Interviewer: The target is the DUF2007 domain-containing protein from Flavobacterium: MALVKVYSGSEIEVAPVKAVLEEAGINPVVKNNVQSATLAGFGSFGQAMELYVEGYEADKAKTLITNYIK

The starting binder is a nanobody, numbered sequentially along its chain: QVQLVESGGGLVQAGGSLTLSCVASGRTLDINIMGWFRQAPGKEREFVAAIKWRNGRTNYADSVKGRFTISRDDAKNTVYLQMNSLKPEETAVYYCAAETFVNPYSLSDDVDYWGQGTQVTVSS

Modelled complex:
Amino acid sequence: MALVKVYSGSEIEVAPVKAVLEEAGINPVVKNNVQSATLAGFGSFGQAMELYVEGYEADKAKTLITNYIK
Amino acid sequence: QVQLVESGGGLVQAGGSLTLSCVASGRTLDINIMGWFRQAPGKEREFVAAIKWRNGRTNYADSVKGRFTISRDDAKNTVYLQMNSLKPEETAVYYCAAETFVNPYSLSDDVDYWGQGTQVTVSS
Repeated sequence: MALVKVYSGSEIEVAPVKAVLEEAGINPVVKNNVQSATLAGFGSFGQAMELYVEGYEADKAKTLITNYIK
Repeated sequence: QVQLVESGGGLVQAGGSLTLSCVASGRTLDINIMGWFRQAPGKEREFVAAIKWRNGRTNYADSVKGRFTISRDDAKNTVYLQMNSLKPEETAVYYCAAETFVNPYSLSDDVDYWGQGTQVTVSS
């Protein structure tokens, strides 16, 4: 099964997007590329959380994400 | 930098209601999204609700839809979480969160800020 990246951002930005996909029946895989040592008062700097979906779900996921971001 | 201060936590009976508040201060002009996460003992932090600052669009975890409402007061840089019909399993520390840009000249950077948390305890 081929996973396709459909979104990336910080934890706070990615979490609601993941919830939008899950509401539509898409269960994305979350990949955390950076484990920040947390800079006090700056949050997670340079963090790239990524959402992946199955290739056959990618078009639907991208549409849902685009509509959410608008 | 942005500082987030939560308030409104406490002890409430199952089926009860509680409103959490989070006030943002400091360099608040760069806030893009604010929201709430929660963490029960021994569990991973989980998403509860978020509101996009510019357009007011909200999003909720499935487990709280219909019972929780996130709202904002732009003039006070404050976000609220109205929690109705509370269940004992919603006992947790609730964290306010905000996403901002660190450097306006580098628009690809996102920075997450977290409050210190407020305890919500729902008794059966």

Designer: No binder here has been made or tested; all structures and outcomes are computed.

Interviewer: Does R57I/Y105G bind more strongly than the starting design?

Designer: No, predicted binding weakens. The binder's R57, in CDR2, hydrogen-bonds to the backbone of target N67 and Y68 and rests against Y68, while Y105, in CDR3, makes no lasting contact. Isoleucine cannot supply those bonds, but the variant has no reliable pose, and neither swap can be singled out.

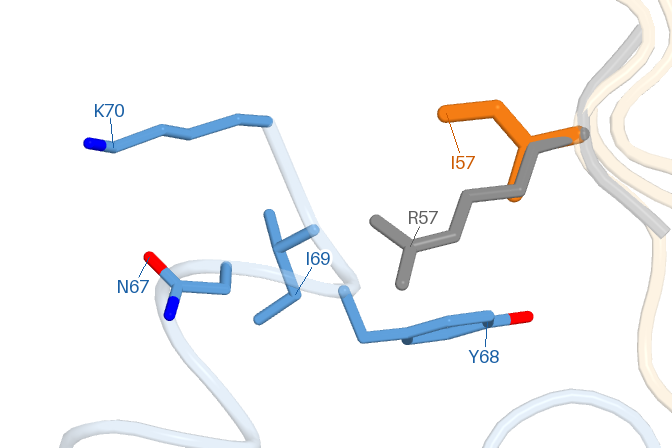
R57I laid onto the earlier pose near target N67 to K70, with the old side chain gray, the new one orange and target residues blue. Each close-up shows one of several predicted models, with close polar atoms joined by dashes; a bond that most other predictions lack is treated as absent in the text.

Interviewer: Does R57S alone impair binding?

Designer: Yes, predicted binding is impaired, and the placement is again uncertain. Serine can hydrogen-bond, but is probably too short to reach the target backbone.

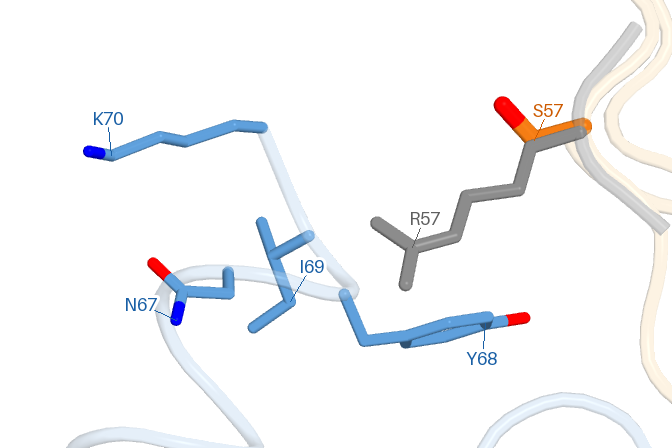
R57S laid onto the earlier pose, beside target N67 to K70.

Interviewer: Can you tell me whether R57N improves affinity?

Designer: Predicted affinity drops, with no dependable pose. Asparagine offers an amide but lacks arginine's length and charge, so polarity alone seems insufficient. The starting design remains the running best.

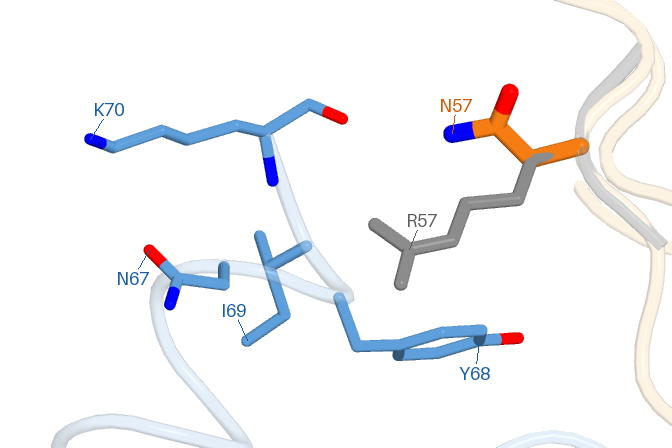
R57N laid onto the earlier pose, beside target N67 to K70.

Interviewer: Is N59A better, worse or a tie?

Designer: Far better, by prediction. This CDR2 position lies against target P16 both before and after the swap, so the contacts alone don't explain the gain. Possibly a small methyl group suits proline's nonpolar ring better than an amide that must shed water. N59A joins the running best.

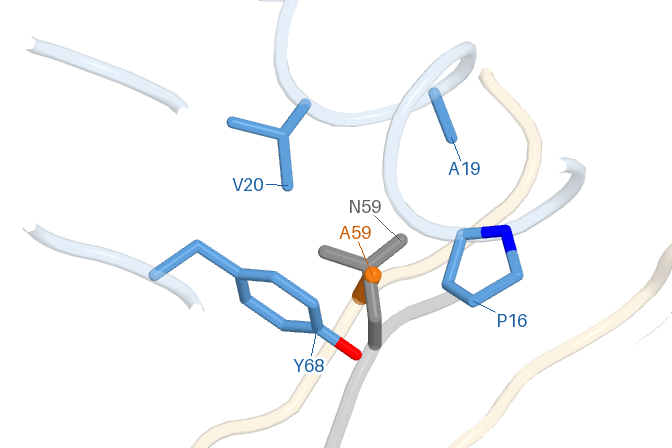
N59A with target P16, A19, V20 and Y68.

Interviewer: Does E99N give stronger binding than the running best?

Designer: Yes, predicted binding is much stronger. The binder's E99, in CDR3, sits against target I12 and E13, bringing two negative charges together. Asparagine keeps the packing, removes that charge and adds a hydrogen bond to target S10. Both effects plausibly help, and the swap is carried forward.

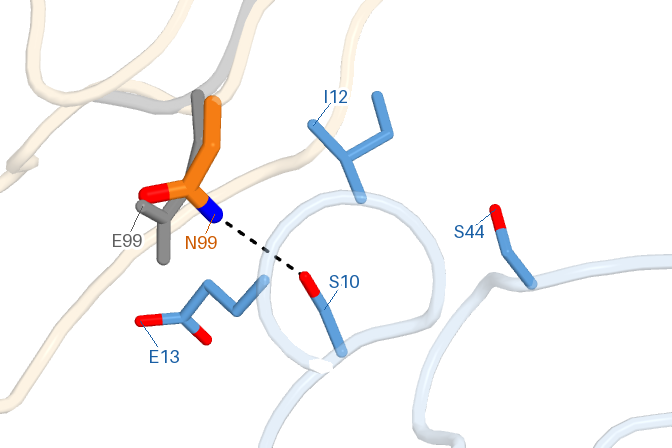
E99N with target S10, I12, E13 and S44.

Interviewer: On this background, does R57I impair binding?

Designer: Yes, severely, in the prediction. Here arginine bonds to the backbone of target N67 and leans on Y68. Isoleucine holds no stable contact and the binder shifts, suggesting that arginine helps fix its orientation.

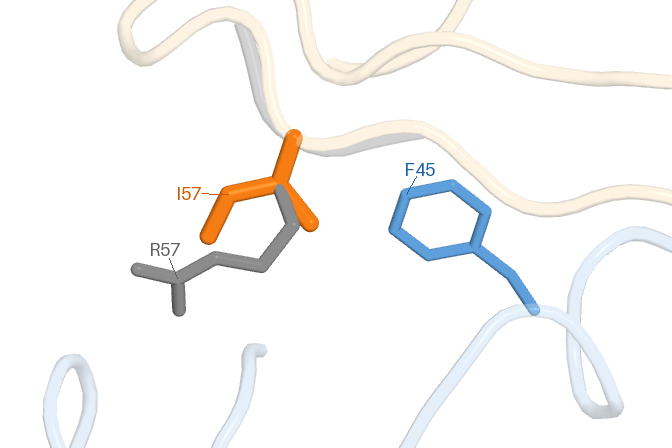
R57I near target F45, with the old binder laid onto the new pose.

Interviewer: What about A97F/D112Y: does affinity improve?

Designer: No, predicted affinity falls sharply, and no trustworthy pose emerges. Both CDR3 residues originally touch target I12, and D112 also hydrogen-bonds to S10 and the backbone of E11 and I12. Two aromatic rings may crowd this spot and disrupt those bonds, though their effects can't be separated.

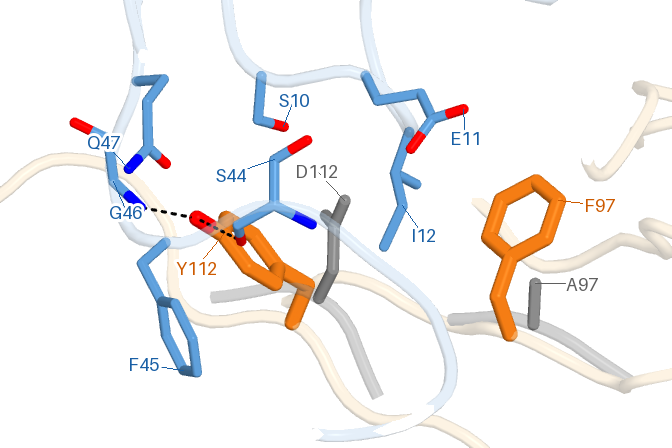
A97F/D112Y with target S10 to I12 and S44 to Q47.

Interviewer: How would you tag R57Q: better, worse or tie?

Designer: Far worse, as modelled. Glutamine still lies against target Y68, but the bond to the N67 backbone disappears and the pose moves. Touching the ring is apparently not enough.

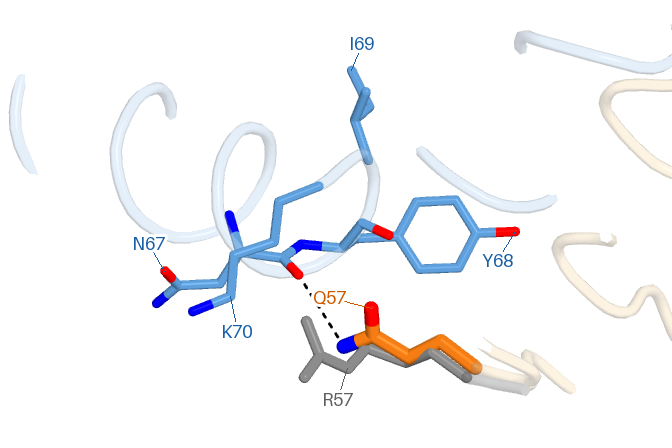
R57Q with target N67 to K70.

Interviewer: Does R57Y strengthen binding over the running best?

Designer: No, predicted binding weakens greatly. Tyrosine only grazes target N67 and Y68, where arginine bonds and packs. The binder repositions, and its K52 loses contact with target I69.

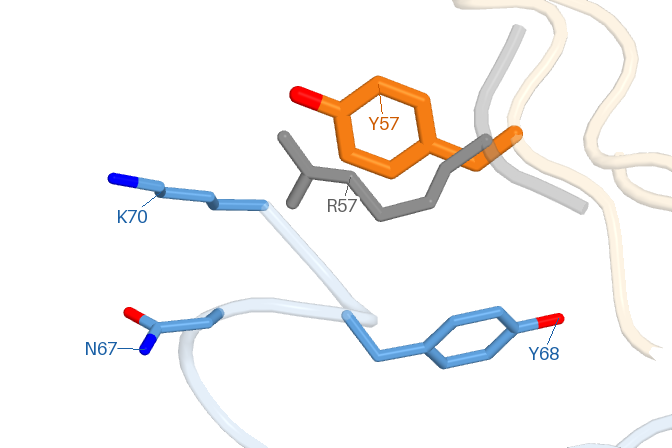
R57Y with target N67, Y68 and K70.

Interviewer: Does R57W harm binding?

Designer: Yes, the predicted loss is large. In a shifted pose, tryptophan leaves target N67 and Y68 and merely brushes F45. Binder K52 also loses target I69, and binder N55 its bond to the target's K70 backbone. Bulk seems no substitute for arginine's flexible, hydrogen-donating side chain.

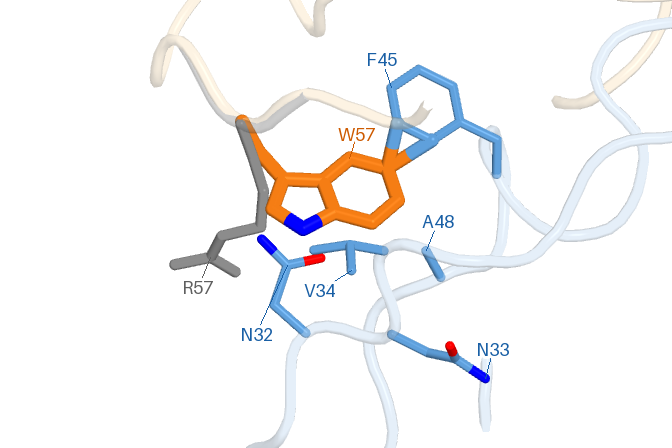
R57W near target N32 to V34, F45 and A48, with the old binder laid onto the new pose.

Interviewer: Tell me whether N99V raises affinity.

Designer: No, computed affinity drops steeply, and the pose is unresolved. Valine is uncharged too, but cannot make asparagine's hydrogen bond to target S10. Removing the negative charge therefore seems only part of what this position needs.

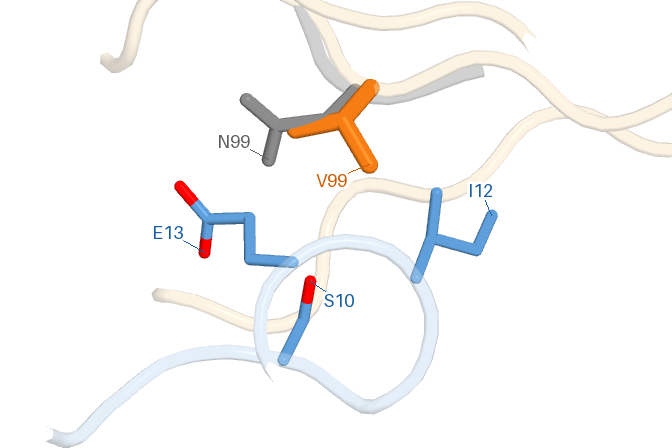
N99V with target S10, I12 and E13.

Interviewer: Better, worse or tie for K52Y/D112E?

Designer: Far worse, by prediction, although the contacts don't show why. Tyrosine, in CDR2, touches target Y68 and I69 as lysine does, and glutamate keeps aspartate's bonds around target S10 to I12. Elsewhere, binder I33 trades target E13 for P16, the binder's T58 backbone gains a bond to Y68, and binder W114 loses I12. Neither swap can be blamed individually.

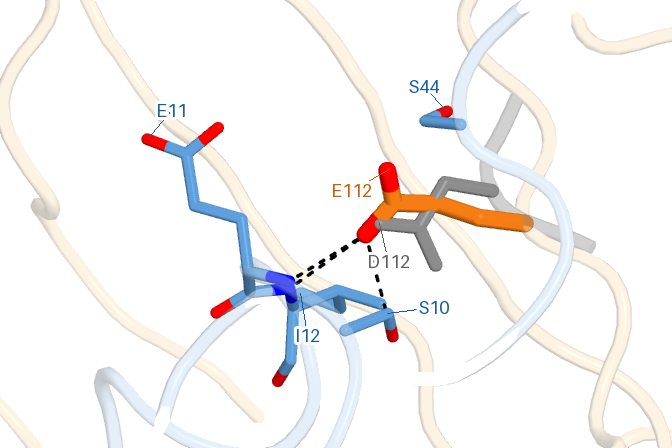
D112E with target S10, E11, I12 and S44.

Interviewer: Does N55Q/D110T bind more strongly than the running best?

Designer: Yes, stronger binding is predicted. In CDR2, the backbone partner of residue 55 changes from target K70 to I69. In CDR3, D110 puts a negative charge near target E13, whereas threonine hydrogen-bonds to E13 and nestles against it. Relieving that repulsion is a plausible benefit, but the credit belongs to the pair, and both swaps enter the running best.

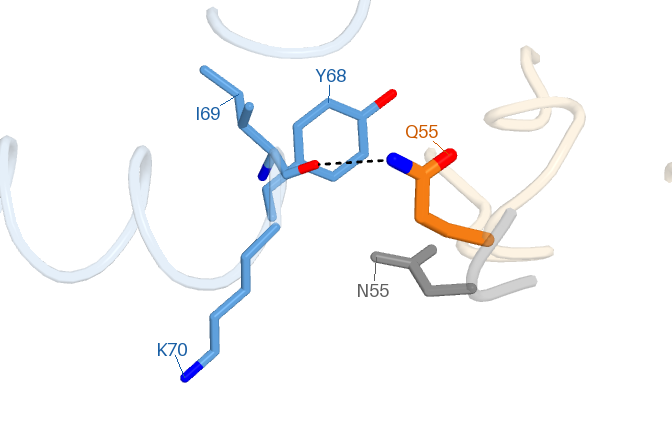
N55Q with target Y68, I69 and K70.

Interviewer: With those in place, does R57Y impair binding?

Designer: Yes, predicted binding suffers badly. Arginine now bonds to the backbone of target N67, Y68 and K70 while resting on Y68. With tyrosine there is no credible pose, consistent with those bonds anchoring CDR2.

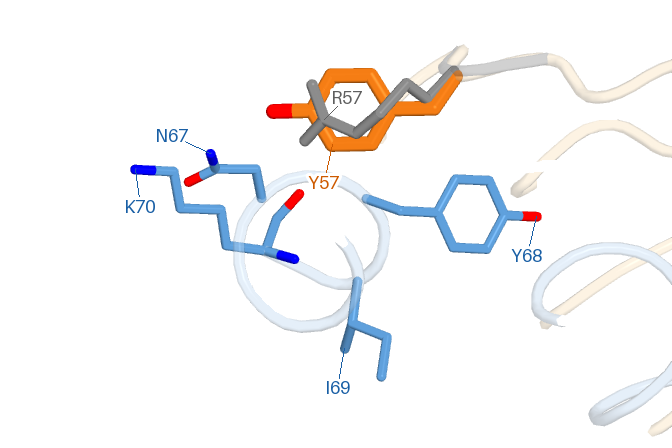
R57Y laid onto the earlier pose, beside target N67 to K70.

Interviewer: Can you say whether Y113S improves affinity?

Designer: No, predicted affinity is about steady. The CDR3 tyrosine lies against target F42 and G43, while serine only skims I12. That loop contact appears to contribute little, and the running best keeps tyrosine.

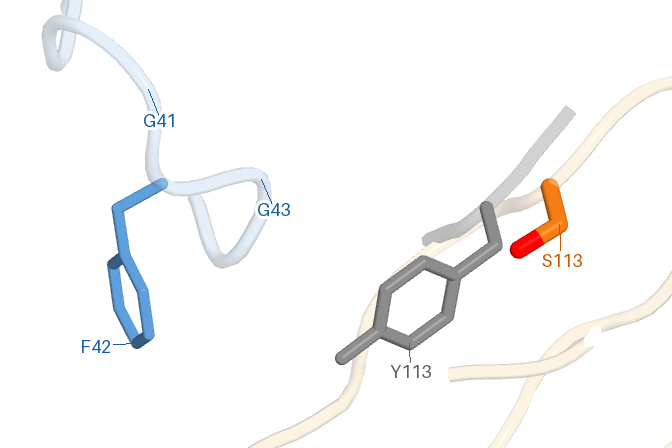
Y113S with target G41, F42 and G43.

Interviewer: And S108A: better, worse or tie?

Designer: A tie, as computed. The backbone of this CDR3 serine hydrogen-bonds to target Q47, whereas alanine keeps no consistent contact. The bond seems dispensable, and the swap is not adopted.

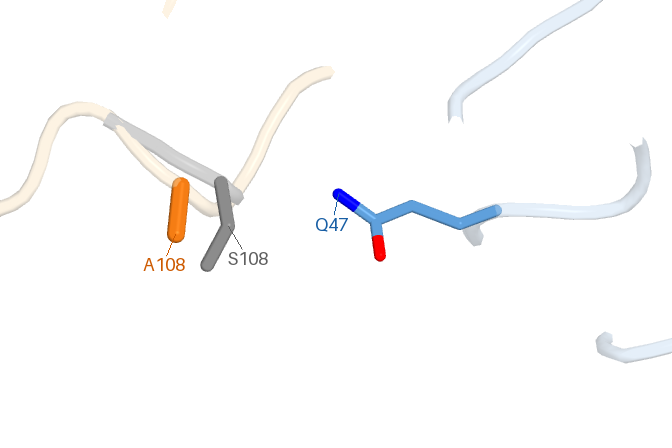
S108A with target Q47.

Interviewer: Which design comes out best overall?

Designer: The one carrying N55Q/N59A/E99N/D110T, predicted to bind far better than the start, with a confidently modelled interface: QVQLVESGGGLVQAGGSLTLSCVASGRTLDINIMGWFRQAPGKEREFVAAIKWRQGRTAYADSVKGRFTISRDDAKNTVYLQMNSLKPEETAVYYCAANTFVNPYSLSDTVDYWGQGTQVTVSS

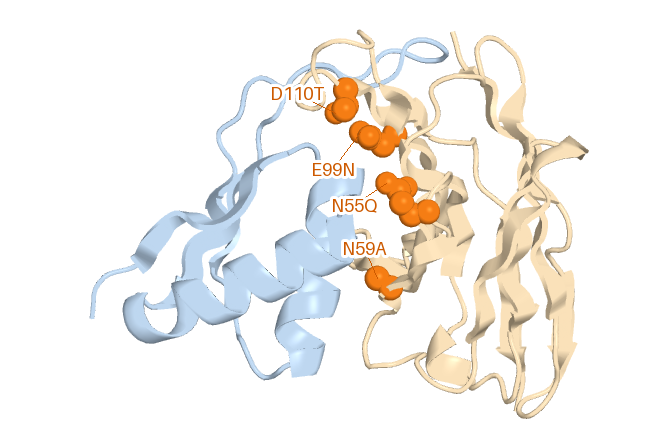
The whole final complex, with the target pale blue, the binder pale orange and side chains that differ from the start as orange spheres.

Interviewer: What does this target want from a binder?

Designer: The predictions favor arginine at binder position 57, reaching the exposed backbone at the end of the target's last helix. Every replacement tried, whether small, polar, aliphatic or aromatic, fares worse. Binder K52 and Q55 bond to the same stretch.

Near target E13, they favor neutral, hydrogen-bonding side chains: asparagine at binder 99 and, on paired evidence only, threonine at 110. Against target P16, they prefer a small alanine to asparagine at binder 59.

The models also show binder I33, F37, F47, A50, A97 and W114 covering the nonpolar patch of target I12, A15, P16 and A19. Binder D112 bonds to the start of that helix, and R45 and K65 form salt bridges with target E11 and E23. None of these binder positions is varied alone, so their individual importance is uncertain.

The predictions argue against replacing binder R57, placing acids beside target E13, putting valine at binder 99, and enlarging binder 112 together with 97 or 52. Binder positions 108 and 113 look more forgiving.